# Side-chain choices in a minibinder for a DUF3515 protein

The target is a DUF3515 domain-containing protein from Promicromonosporaceae.

Target sequence: MALGCLVLLSACTPMIGVEAAPGAADPDCAPVMLALPDVVAGDLEKVDTNAQATAAWGVSGAAVTFRCGVDQPPPSPDCQRVESGQGSVDWVTVTGEDGTWRFTTYGREPAMEVTIPPTVLTDHSSSFVGDLTSAVELVPATKECT

Starting minibinder: QFSEEDARKFIKKFYRRYKEKNGSESSEEEVKKVFSAVKAVYPGLTKAELEETYKLVKEVIKEQ

Backbone model:
Amino acid sequence: MALGCLVLLSACTPMIGVEAAPGAADPDCAPVMLALPDVVAGDLEKVDTNAQATAAWGVSGAAVTFRCGVDQPPPSPDCQRVESGQGSVDWVTVTGEDGTWRFTTYGREPAMEVTIPPTVLTDHSSSFVGDLTSAVELVPATKECT
Amino acid sequence: QFSEEDARKFIKKFYRRYKEKNGSESSEEEVKKVFSAVKAVYPGLTKAELEETYKLVKEVIKEQ
Repeated sequence: MALGCLVLLSACTPMIGVEAAPGAADPDCAPVMLALPDVVAGDLEKVDTNAQATAAWGVSGAAVTFRCGVDQPPPSPDCQRVESGQGSVDWVTVTGEDGTWRFTTYGREPAMEVTIPPTVLTDHSSSFVGDLTSAVELVPATKECT
Repeated sequence: QFSEEDARKFIKKFYRRYKEKNGSESSEEEVKKVFSAVKAVYPGLTKAELEETYKLVKEVIKEQ
């Protein structure tokens, strides 16, 4: 039916909406953004976002998001070192009421946030946050989890 | 969303850091480096926004 072809023309916005962090203008965010992987968790592909120093992987409603320049997390018993073949990063993990997991780097300025919605967690372990290690490490740590 | 105000803040901070690390270089080299950094931080810019950004980089560097 000719109407189906017209529907295809209307699907032109591949961007994911992400809100820029308060410190998104930090110049140390540039090398991090350049080093972010094209794929995380084995199959979530990077897609364009609409805000400064942000990135996303996946699709609308099921996207991992990244923000550079978030507020420093306070010391927390939920601070954990995540090791990968590329190095290690200390993350503070918070679970929201909606089932969203948020990982915020500890001891790095600017701090960086990864948000994983429950729709992604259905099929993926949150351990893939380690895929971001080589990018995040470009901002050196000055504190460690205790 | 692309914001000229946010882009100006980034350009100023990045350029100051760049100058501290690398000293003075030709205007062309400085513009190239700063523009590359803006592109890394603002994914998904249209062709028009890229042109606007390039002009903004030159403008901000000249003001510094």

All structures and outcomes described here are a model's predictions, and none has been checked by experiment.

## The N-terminal loop and helix 1

The first mutant carries F2Y. Phe2, in the binder's N-terminal loop, only grazes target Asn50. By the model, the mutant is about as likely to bind as the starting design. Tyr2 keeps no lasting contact with the target, so its added hydroxyl appears to have no partner there. The starting design remains the template, meaning the best design so far, on which each new mutant is built and against which it is judged.

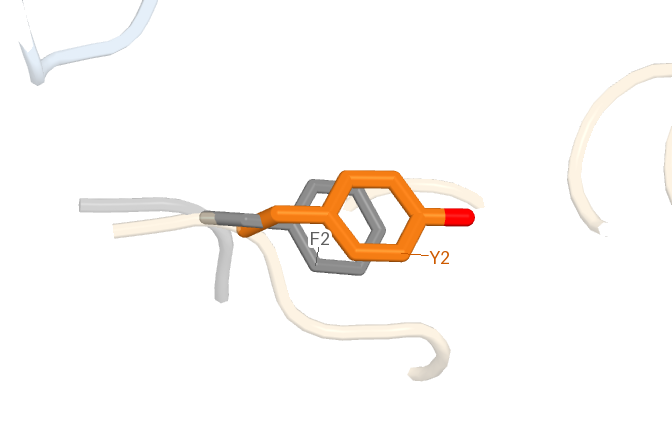
F2Y, with no target residue near enough to draw; in the close-ups, the old side chain is gray, the new one orange and target residues blue. Here and below, any dashes link polar atoms that lie close in one sampled model; only those that persist from model to model count as bonds in the text.

F10W changes a residue in binder helix 1, where Phe10 lies against target Ala25 and Ala30. The model rates this mutant far more likely to bind. Trp10 keeps both contacts and adds a hydrogen bond to the backbone of target Ala25. Elsewhere, binder Ala40 and Val41 gain contact with target Met33, and binder Pro43 with target Ala51, while Val41 gives up its packing against target Gln52 and Ala53.

The indole probably suits this site in two ways. Its broad face can cover the small alanine side chains, and its NH can donate a hydrogen bond to a backbone carbonyl, which phenylalanine cannot do. The changes elsewhere suggest that the whole binder also settles a little differently. F10W is carried forward in the new template.

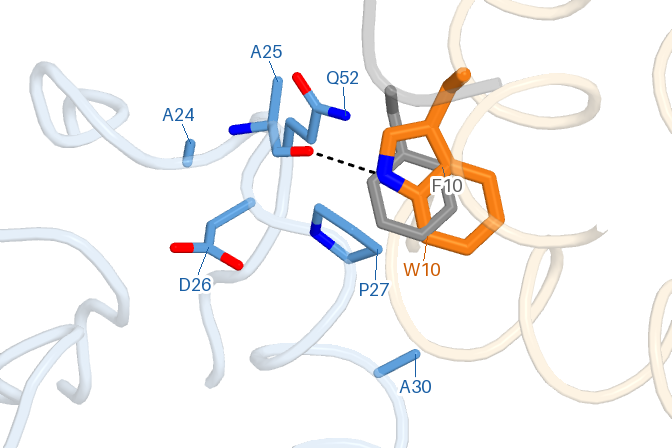
F10W beside target Ala25, Asp26, Pro27, Ala30 and Gln52.

## Helices 1 and 2 along the target's helical surface

S36E falls in binder helix 2, at a serine that just brushes target Leu34. The predicted likelihood of binding is essentially unchanged. Glu36 makes the same marginal contact, which suggests a position at the rim of the interface, where a longer, charged side chain can stay in water. The template keeps Ser36.

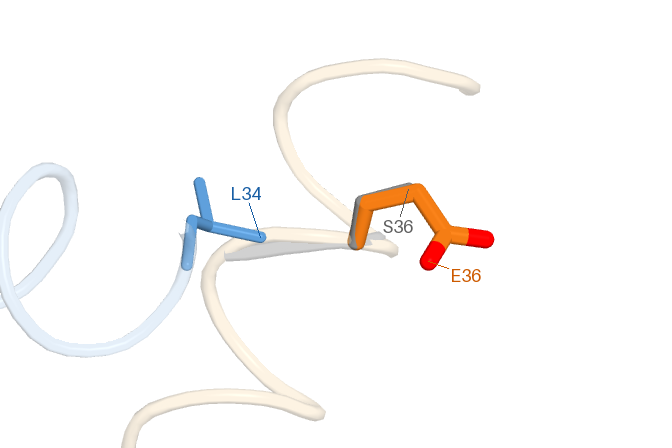
S36E next to target Leu34.

The next mutant is K13F+R17I+G44K. In binder helix 1, Lys13 rests against target Pro27 and Arg17 forms a salt bridge with target Asp28. Binder Gly44, in the loop after helix 2, lightly touches target Met15, Asp48 and Thr49. This combination is far less likely to bind, by the model, and is not adopted. It cannot be placed reliably on the target, so its new contacts are unknown. Isoleucine cannot form the salt bridge, which is one plausible cost, but any of the three substitutions could contribute.

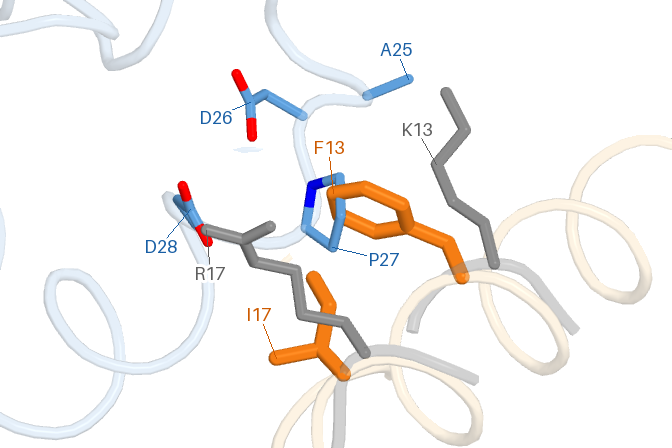
K13F and R17I overlaid on the template's pose, near target Ala25, Asp26, Pro27 and Asp28.

A37M lengthens a side chain in binder helix 2. The original alanine is only just in reach of target Ala30 and Leu34. The model finds the mutant much less likely to bind, and Ala37 stays. Met37 does make fuller contact, lying against target Ala30, Pro31 and Leu34, so the contacts alone do not explain the result. Perhaps a long side chain here keeps helix 2 from seating closely. Added hydrophobic contact does not necessarily improve a design.

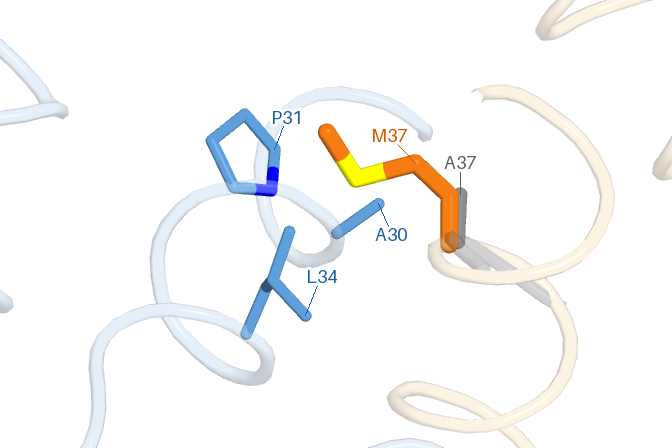
A37M with target Ala30, Pro31 and Leu34.

One helical turn farther on comes A40V, at a binder alanine that sits against target Met33 and Leu34. Binding is predicted to be far less likely. The model finds no dependable arrangement for the complex. Valine branches at its beta carbon, adding bulk close to the backbone, and it favors helices less than alanine does. Either property could disturb a close fit. The template retains Ala40.

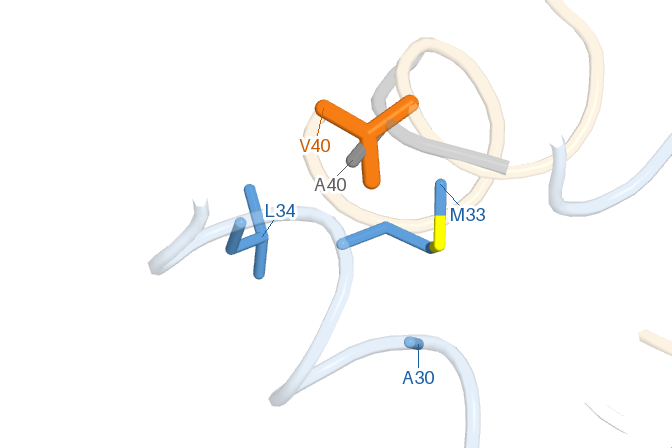
A40V facing target Ala30, Met33 and Leu34.

V41L alters the neighboring position in helix 2. The side chain of binder Val41 contacts target Ala30 and Met33, while its backbone forms a hydrogen bond with the backbone of target Ala53. By the model, this mutant is much less likely to bind. Its position on the target is uncertain. Leucine is just as nonpolar as valine but reaches farther, and a likely explanation is that it holds the two backbones too far apart for their hydrogen bond. A substitution that is conservative in chemistry can still be a large change in shape. Val41 is kept.

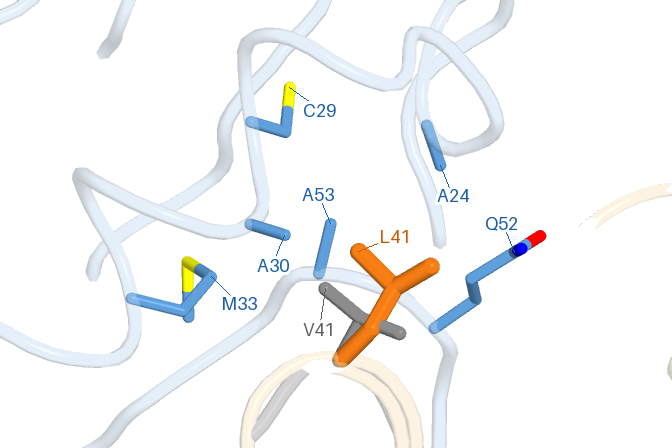
V41L among target Ala24, Cys29, Ala30, Met33, Gln52 and Ala53.

## Contacts with the target's loops

G44R places a long, positive side chain in the loop after binder helix 2, where Gly44 skims target Met15, Asp48 and Thr49. The mutant is less likely to bind, according to the model. Arg44 lies against all of these residues but forms no salt bridge with Asp48. Glycine can take backbone angles that other residues find costly, so the loop may lose more in geometry than it gains in contact. The template is unchanged.

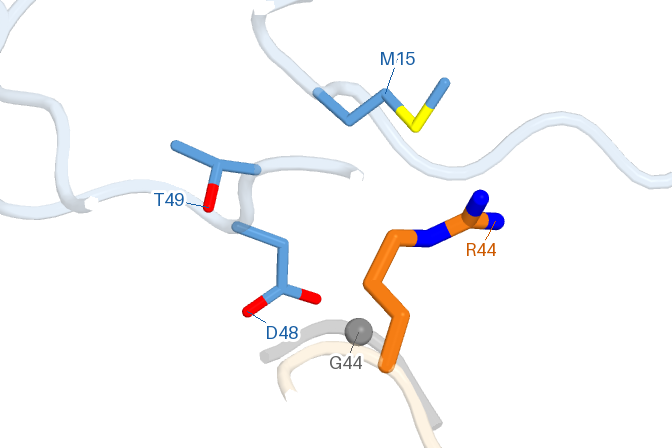
G44R alongside target Met15, Asp48 and Thr49.

W10N returns to binder helix 1, where Trp10 covers target Ala25 and Ala30 and hydrogen-bonds to the Ala25 backbone. The predicted chance of binding falls steeply. No trustworthy model of the complex emerges. Asparagine can also donate a hydrogen bond, but it is short and has no aromatic face. Taken together, the three residues seen here suggest that a large ring is the basic requirement and that a donor helps when the ring carries it. Trp10 remains.

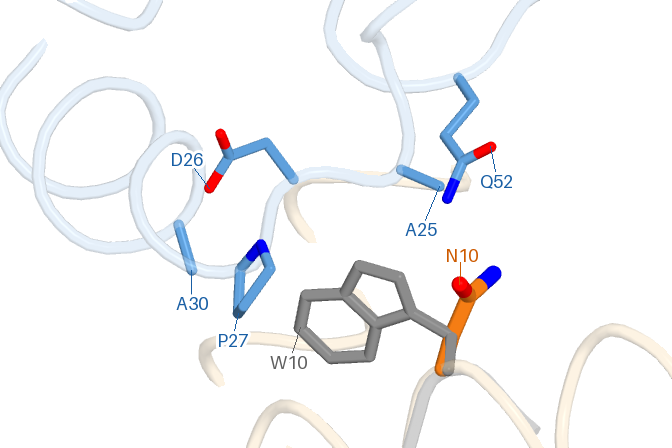
W10N overlaid on the template's pose, with target Ala25, Asp26, Pro27, Ala30 and Gln52.

P43G removes the ring of binder Pro43, a loop residue that nestles against target Thr49 and Ala51. The model judges the mutant far less likely to bind. Gly43 retains only a faint contact with Thr49, and binder Val41 trades its contact with target Met33 for one with target Gln52. Proline supplies both a compact nonpolar surface and a restrained backbone, and losing them probably lets this part of the interface slip. The substitution is dropped.

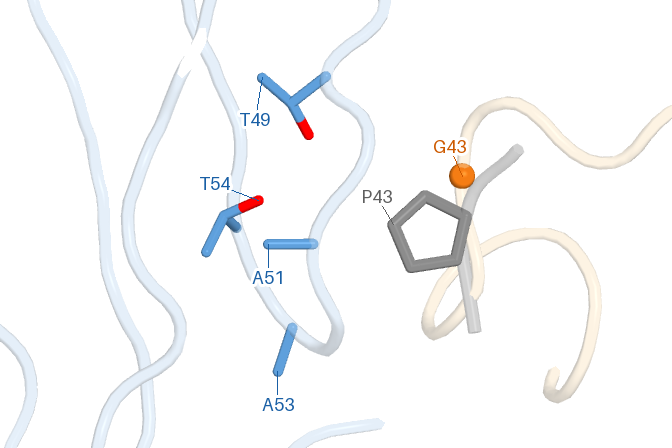
P43G near target Thr49, Ala51, Ala53 and Thr54.

P43L puts a larger nonpolar residue in place of the same proline, again opposite target Thr49 and Ala51. This mutant, too, is much less likely to bind in the prediction, and it is set aside. The model cannot settle on how it meets the target. Leucine has ample hydrophobic surface, so that property alone seems unable to replace proline's shape and stiffness.

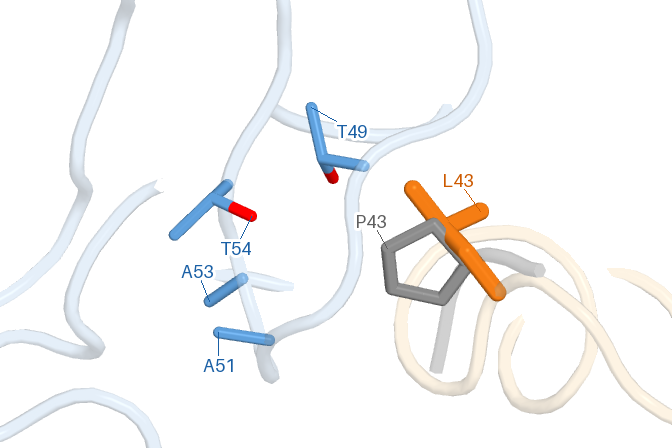
P43L near target Thr49, Ala51, Ala53 and Thr54.

P43H offers target Thr49 and Ala51 a polar aromatic ring instead of the binder's proline ring. By the model, binding is again far less likely. The bound arrangement is unresolved. A smaller residue, a larger aliphatic one and an aromatic one have now all fared poorly, and none of them ties back to the backbone as proline does. The simplest inference is that the loop depends on that particular geometry, and the template keeps Pro43.

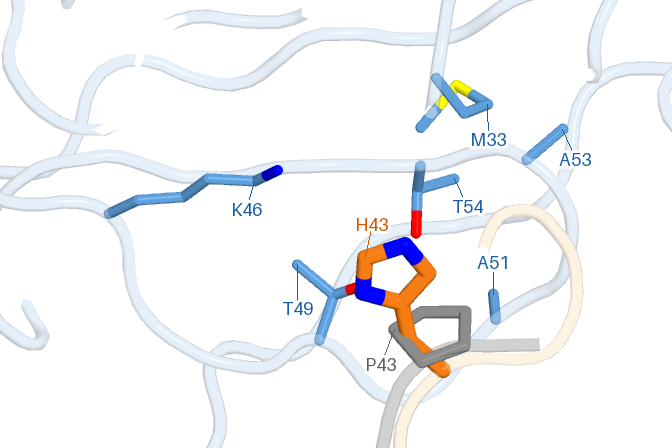
P43H with target Met33, Lys46, Thr49, Ala51, Ala53 and Thr54.

## Helix 1, helix 3 and the loop between helices 2 and 3

In F14Y+K47E+L50K, only one of the substituted positions lies at the interface. Binder Phe14, in helix 1, contacts target Pro27 and Ala30, whereas Lys47 and Leu50, in binder helix 3, have no persistent target partner. The mutant is more likely to bind, by the model. Tyr14 keeps the contacts of phenylalanine without a new hydrogen bond to the target, and Glu47 and Lys50 stay clear of the interface.

The contacts therefore do not account for the gain. Glutamate and lysine three residues apart can pair along a helix and might steady the binder, but no substitution can be credited on its own. All three pass into the new template.

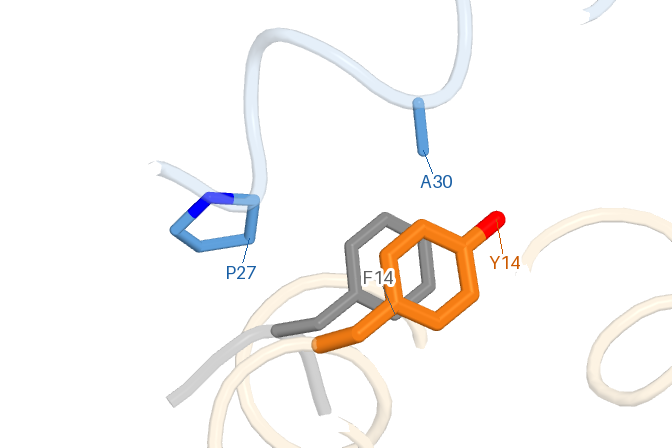
F14Y against target Pro27 and Ala30.

A7I enlarges a residue in binder helix 1 that makes no regular contact with the target. The model considers this mutant more likely to bind. Ile7 does not engage the target either, but binder Phe2 now lies against target Ala51, and a contact between binder Trp10 and target Pro27 fades. The effect seems to be indirect: isoleucine may fill space within the binder and so help position its N-terminal loop. With A7I added, this mutant becomes the template.

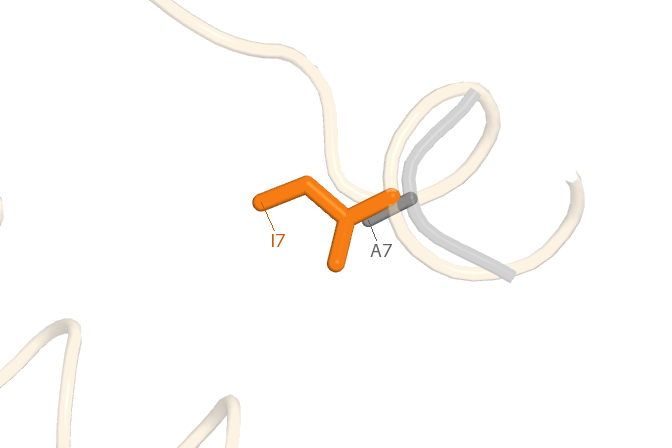
A7I, with no target residue close enough to be shown.

Y14F+R17E+G44S changes three binder positions that meet the target. Tyr14 lies on target Pro27 and Ala30, Arg17 contacts target Pro27 and pairs with target Asp28, and Gly44 is at the edge of target Met15, Asp48 and Thr49. The mutant is predicted to be less likely to bind and is not carried forward. Phe14 preserves the ring contacts, and Ser44 rests against Met15. Glu17 still touches Pro27 but brings a negative charge close to Asp28. Exchanging a salt bridge for repulsion is the most evident suspect, although this mutant does not separate it from the other two substitutions.

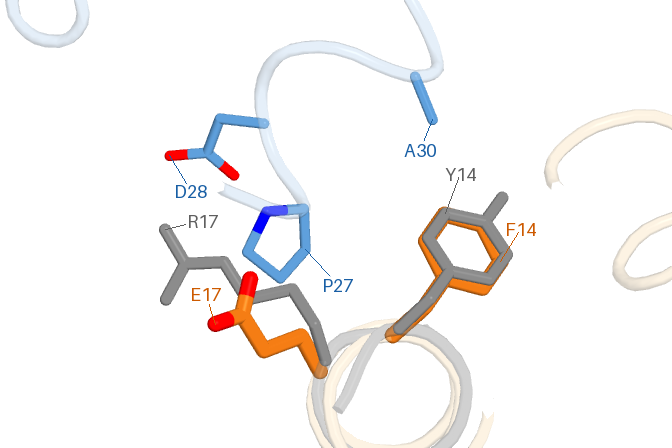
R17E and Y14F opposite target Pro27, Asp28 and Ala30.

Y42L acts on the loop just after binder helix 2, where Tyr42 both lies against target Gln52 and hydrogen-bonds to it. The modelled likelihood of binding goes down. Leu42 maintains the contact but loses the hydrogen bond. Glutamine has a polar amide at the end of a short nonpolar stem, and tyrosine, with both a ring and a hydroxyl, probably complements it better than a purely nonpolar residue can. Tyr42 stays in the template.

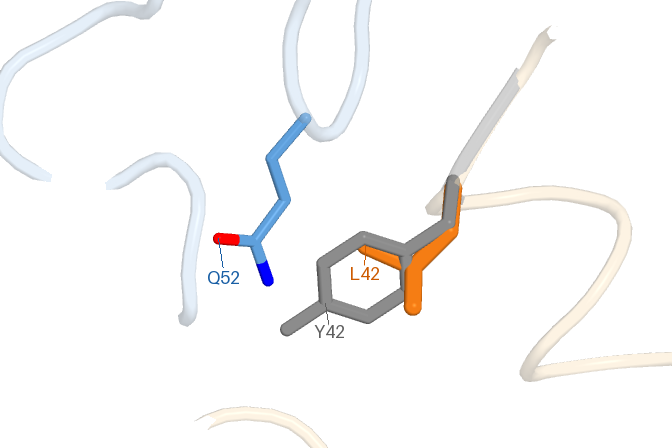
Y42L beside target Gln52.

Y14W+R17I+P43E spans both ends of the interface. Binder Tyr14 contacts target Pro27 and Ala30, binder Arg17 touches target Pro27 and bridges to target Asp28, and binder Pro43 meets target Thr49 and Ala51. The model makes this mutant far less likely to bind, so the template stands. No reliable placement is found. Since every single substitution of Pro43 was very costly, P43E could be enough to explain the result. Loss of the salt bridge may add to it, and the effect of tryptophan at position 14 remains unknown.

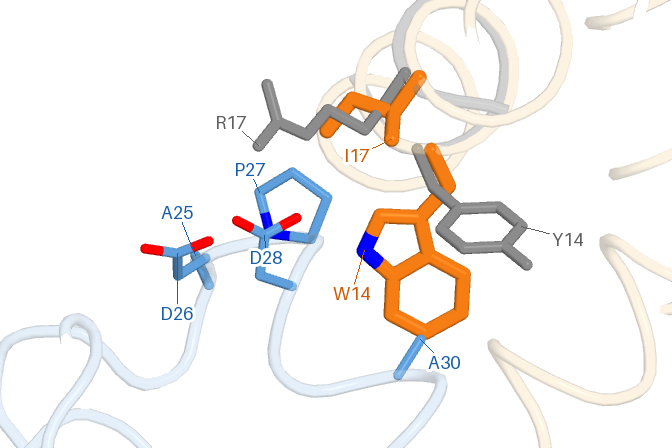
Y14W and R17I overlaid on the template's pose, near target Ala25, Asp26, Pro27, Asp28 and Ala30.

K13Y+Y14L+P43S replaces binder Lys13 and Tyr14, which both touch target Pro27, with Tyr14 also reaching target Ala30. It also replaces the binder proline that faces target Thr49 and Ala51. Binding becomes much less likely, by the model. The binder's location on the target is again uncertain. Leu14 lacks a flat ring to lay against Pro27, but the simultaneous loss of Pro43 prevents any firm conclusion about either helix 1 substitution. None of the three is kept.

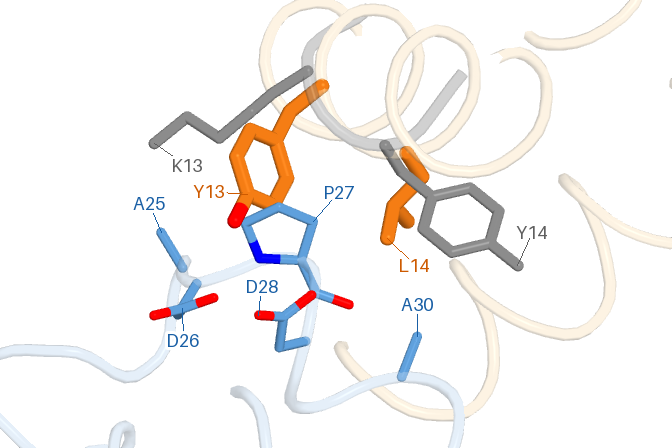
K13Y and Y14L overlaid on the template's pose, near target Ala25, Asp26, Pro27, Asp28 and Ala30.

K62R lies near the end of binder helix 3, at a lysine with no sustained target contact. The model finds the mutant about as likely to bind as the template. Arg62 also stays off the target, and exchanging one long, positive side chain for another presumably changes little there. The template keeps Lys62.

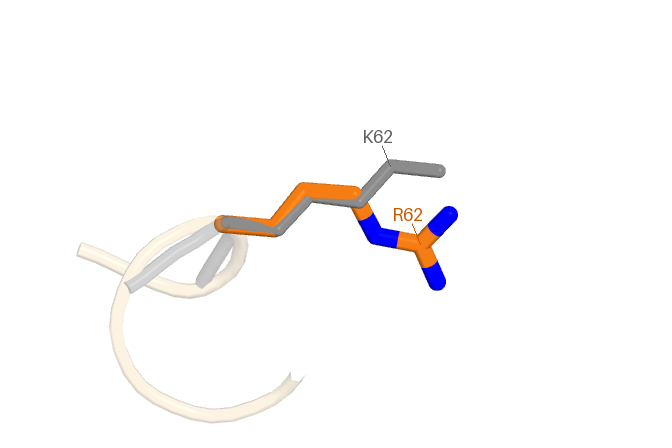
K62R, with no target residue within drawing distance.

## The interface as a whole

The best design overall carries A7I+F10W+F14Y+K47E+L50K. By the model, it is far more likely to bind than the starting design, and its interface is predicted with confidence.

Final minibinder: QFSEEDIRKWIKKYYRRYKEKNGSESSEEEVKKVFSAVKAVYPGLTEAEKEETYKLVKEVIKEQ

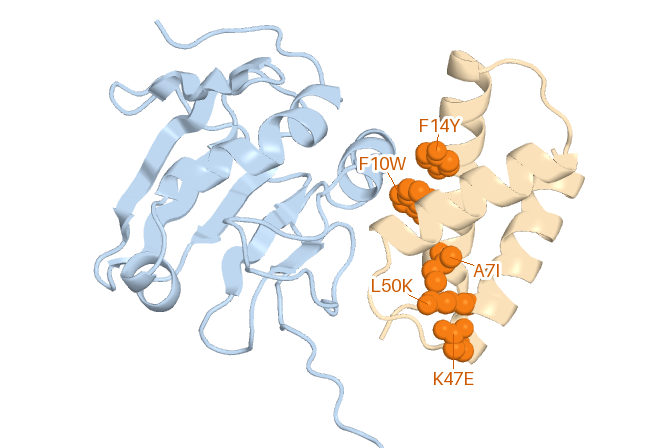
The whole final complex, with the target in pale blue, the binder in pale orange and side chains that differ from the start as orange spheres.

On binder helix 1, the predictions favor a large aromatic residue at position 10, with tryptophan the best of those tried. It covers target Ala25 and Ala30 and hydrogen-bonds to the Ala25 backbone. Binder Lys13, Tyr14 and Arg17 gather around target Pro27, and both tyrosine and phenylalanine make the ring contacts at position 14. Binder Arg17 and Lys21 form salt bridges with target Asp28, so positive charge appears preferable here, although Arg17 was only ever changed together with other residues.

On helix 2, the predictions favor compact side chains against target Ala30, Met33 and Leu34: alanine at binder positions 37 and 40, and valine at 41, whose backbone pairs with that of target Ala53. In the following loop they favor Tyr42 for its hydrogen bond to target Gln52, Pro43 against target Thr49 and Ala51, and glycine at 44. Isoleucine at binder position 7 seems to help indirectly, with binder Phe2 resting against target Ala51 and Gln52, while positions 36 and 62 tolerate the substitutions tried.

The changes to avoid, by the model, are added bulk at binder positions 37, 40 and 41, a small polar residue at 10, a purely nonpolar one at 42, replacement of Pro43, arginine at 44 and, more tentatively, negative charge facing target Asp28.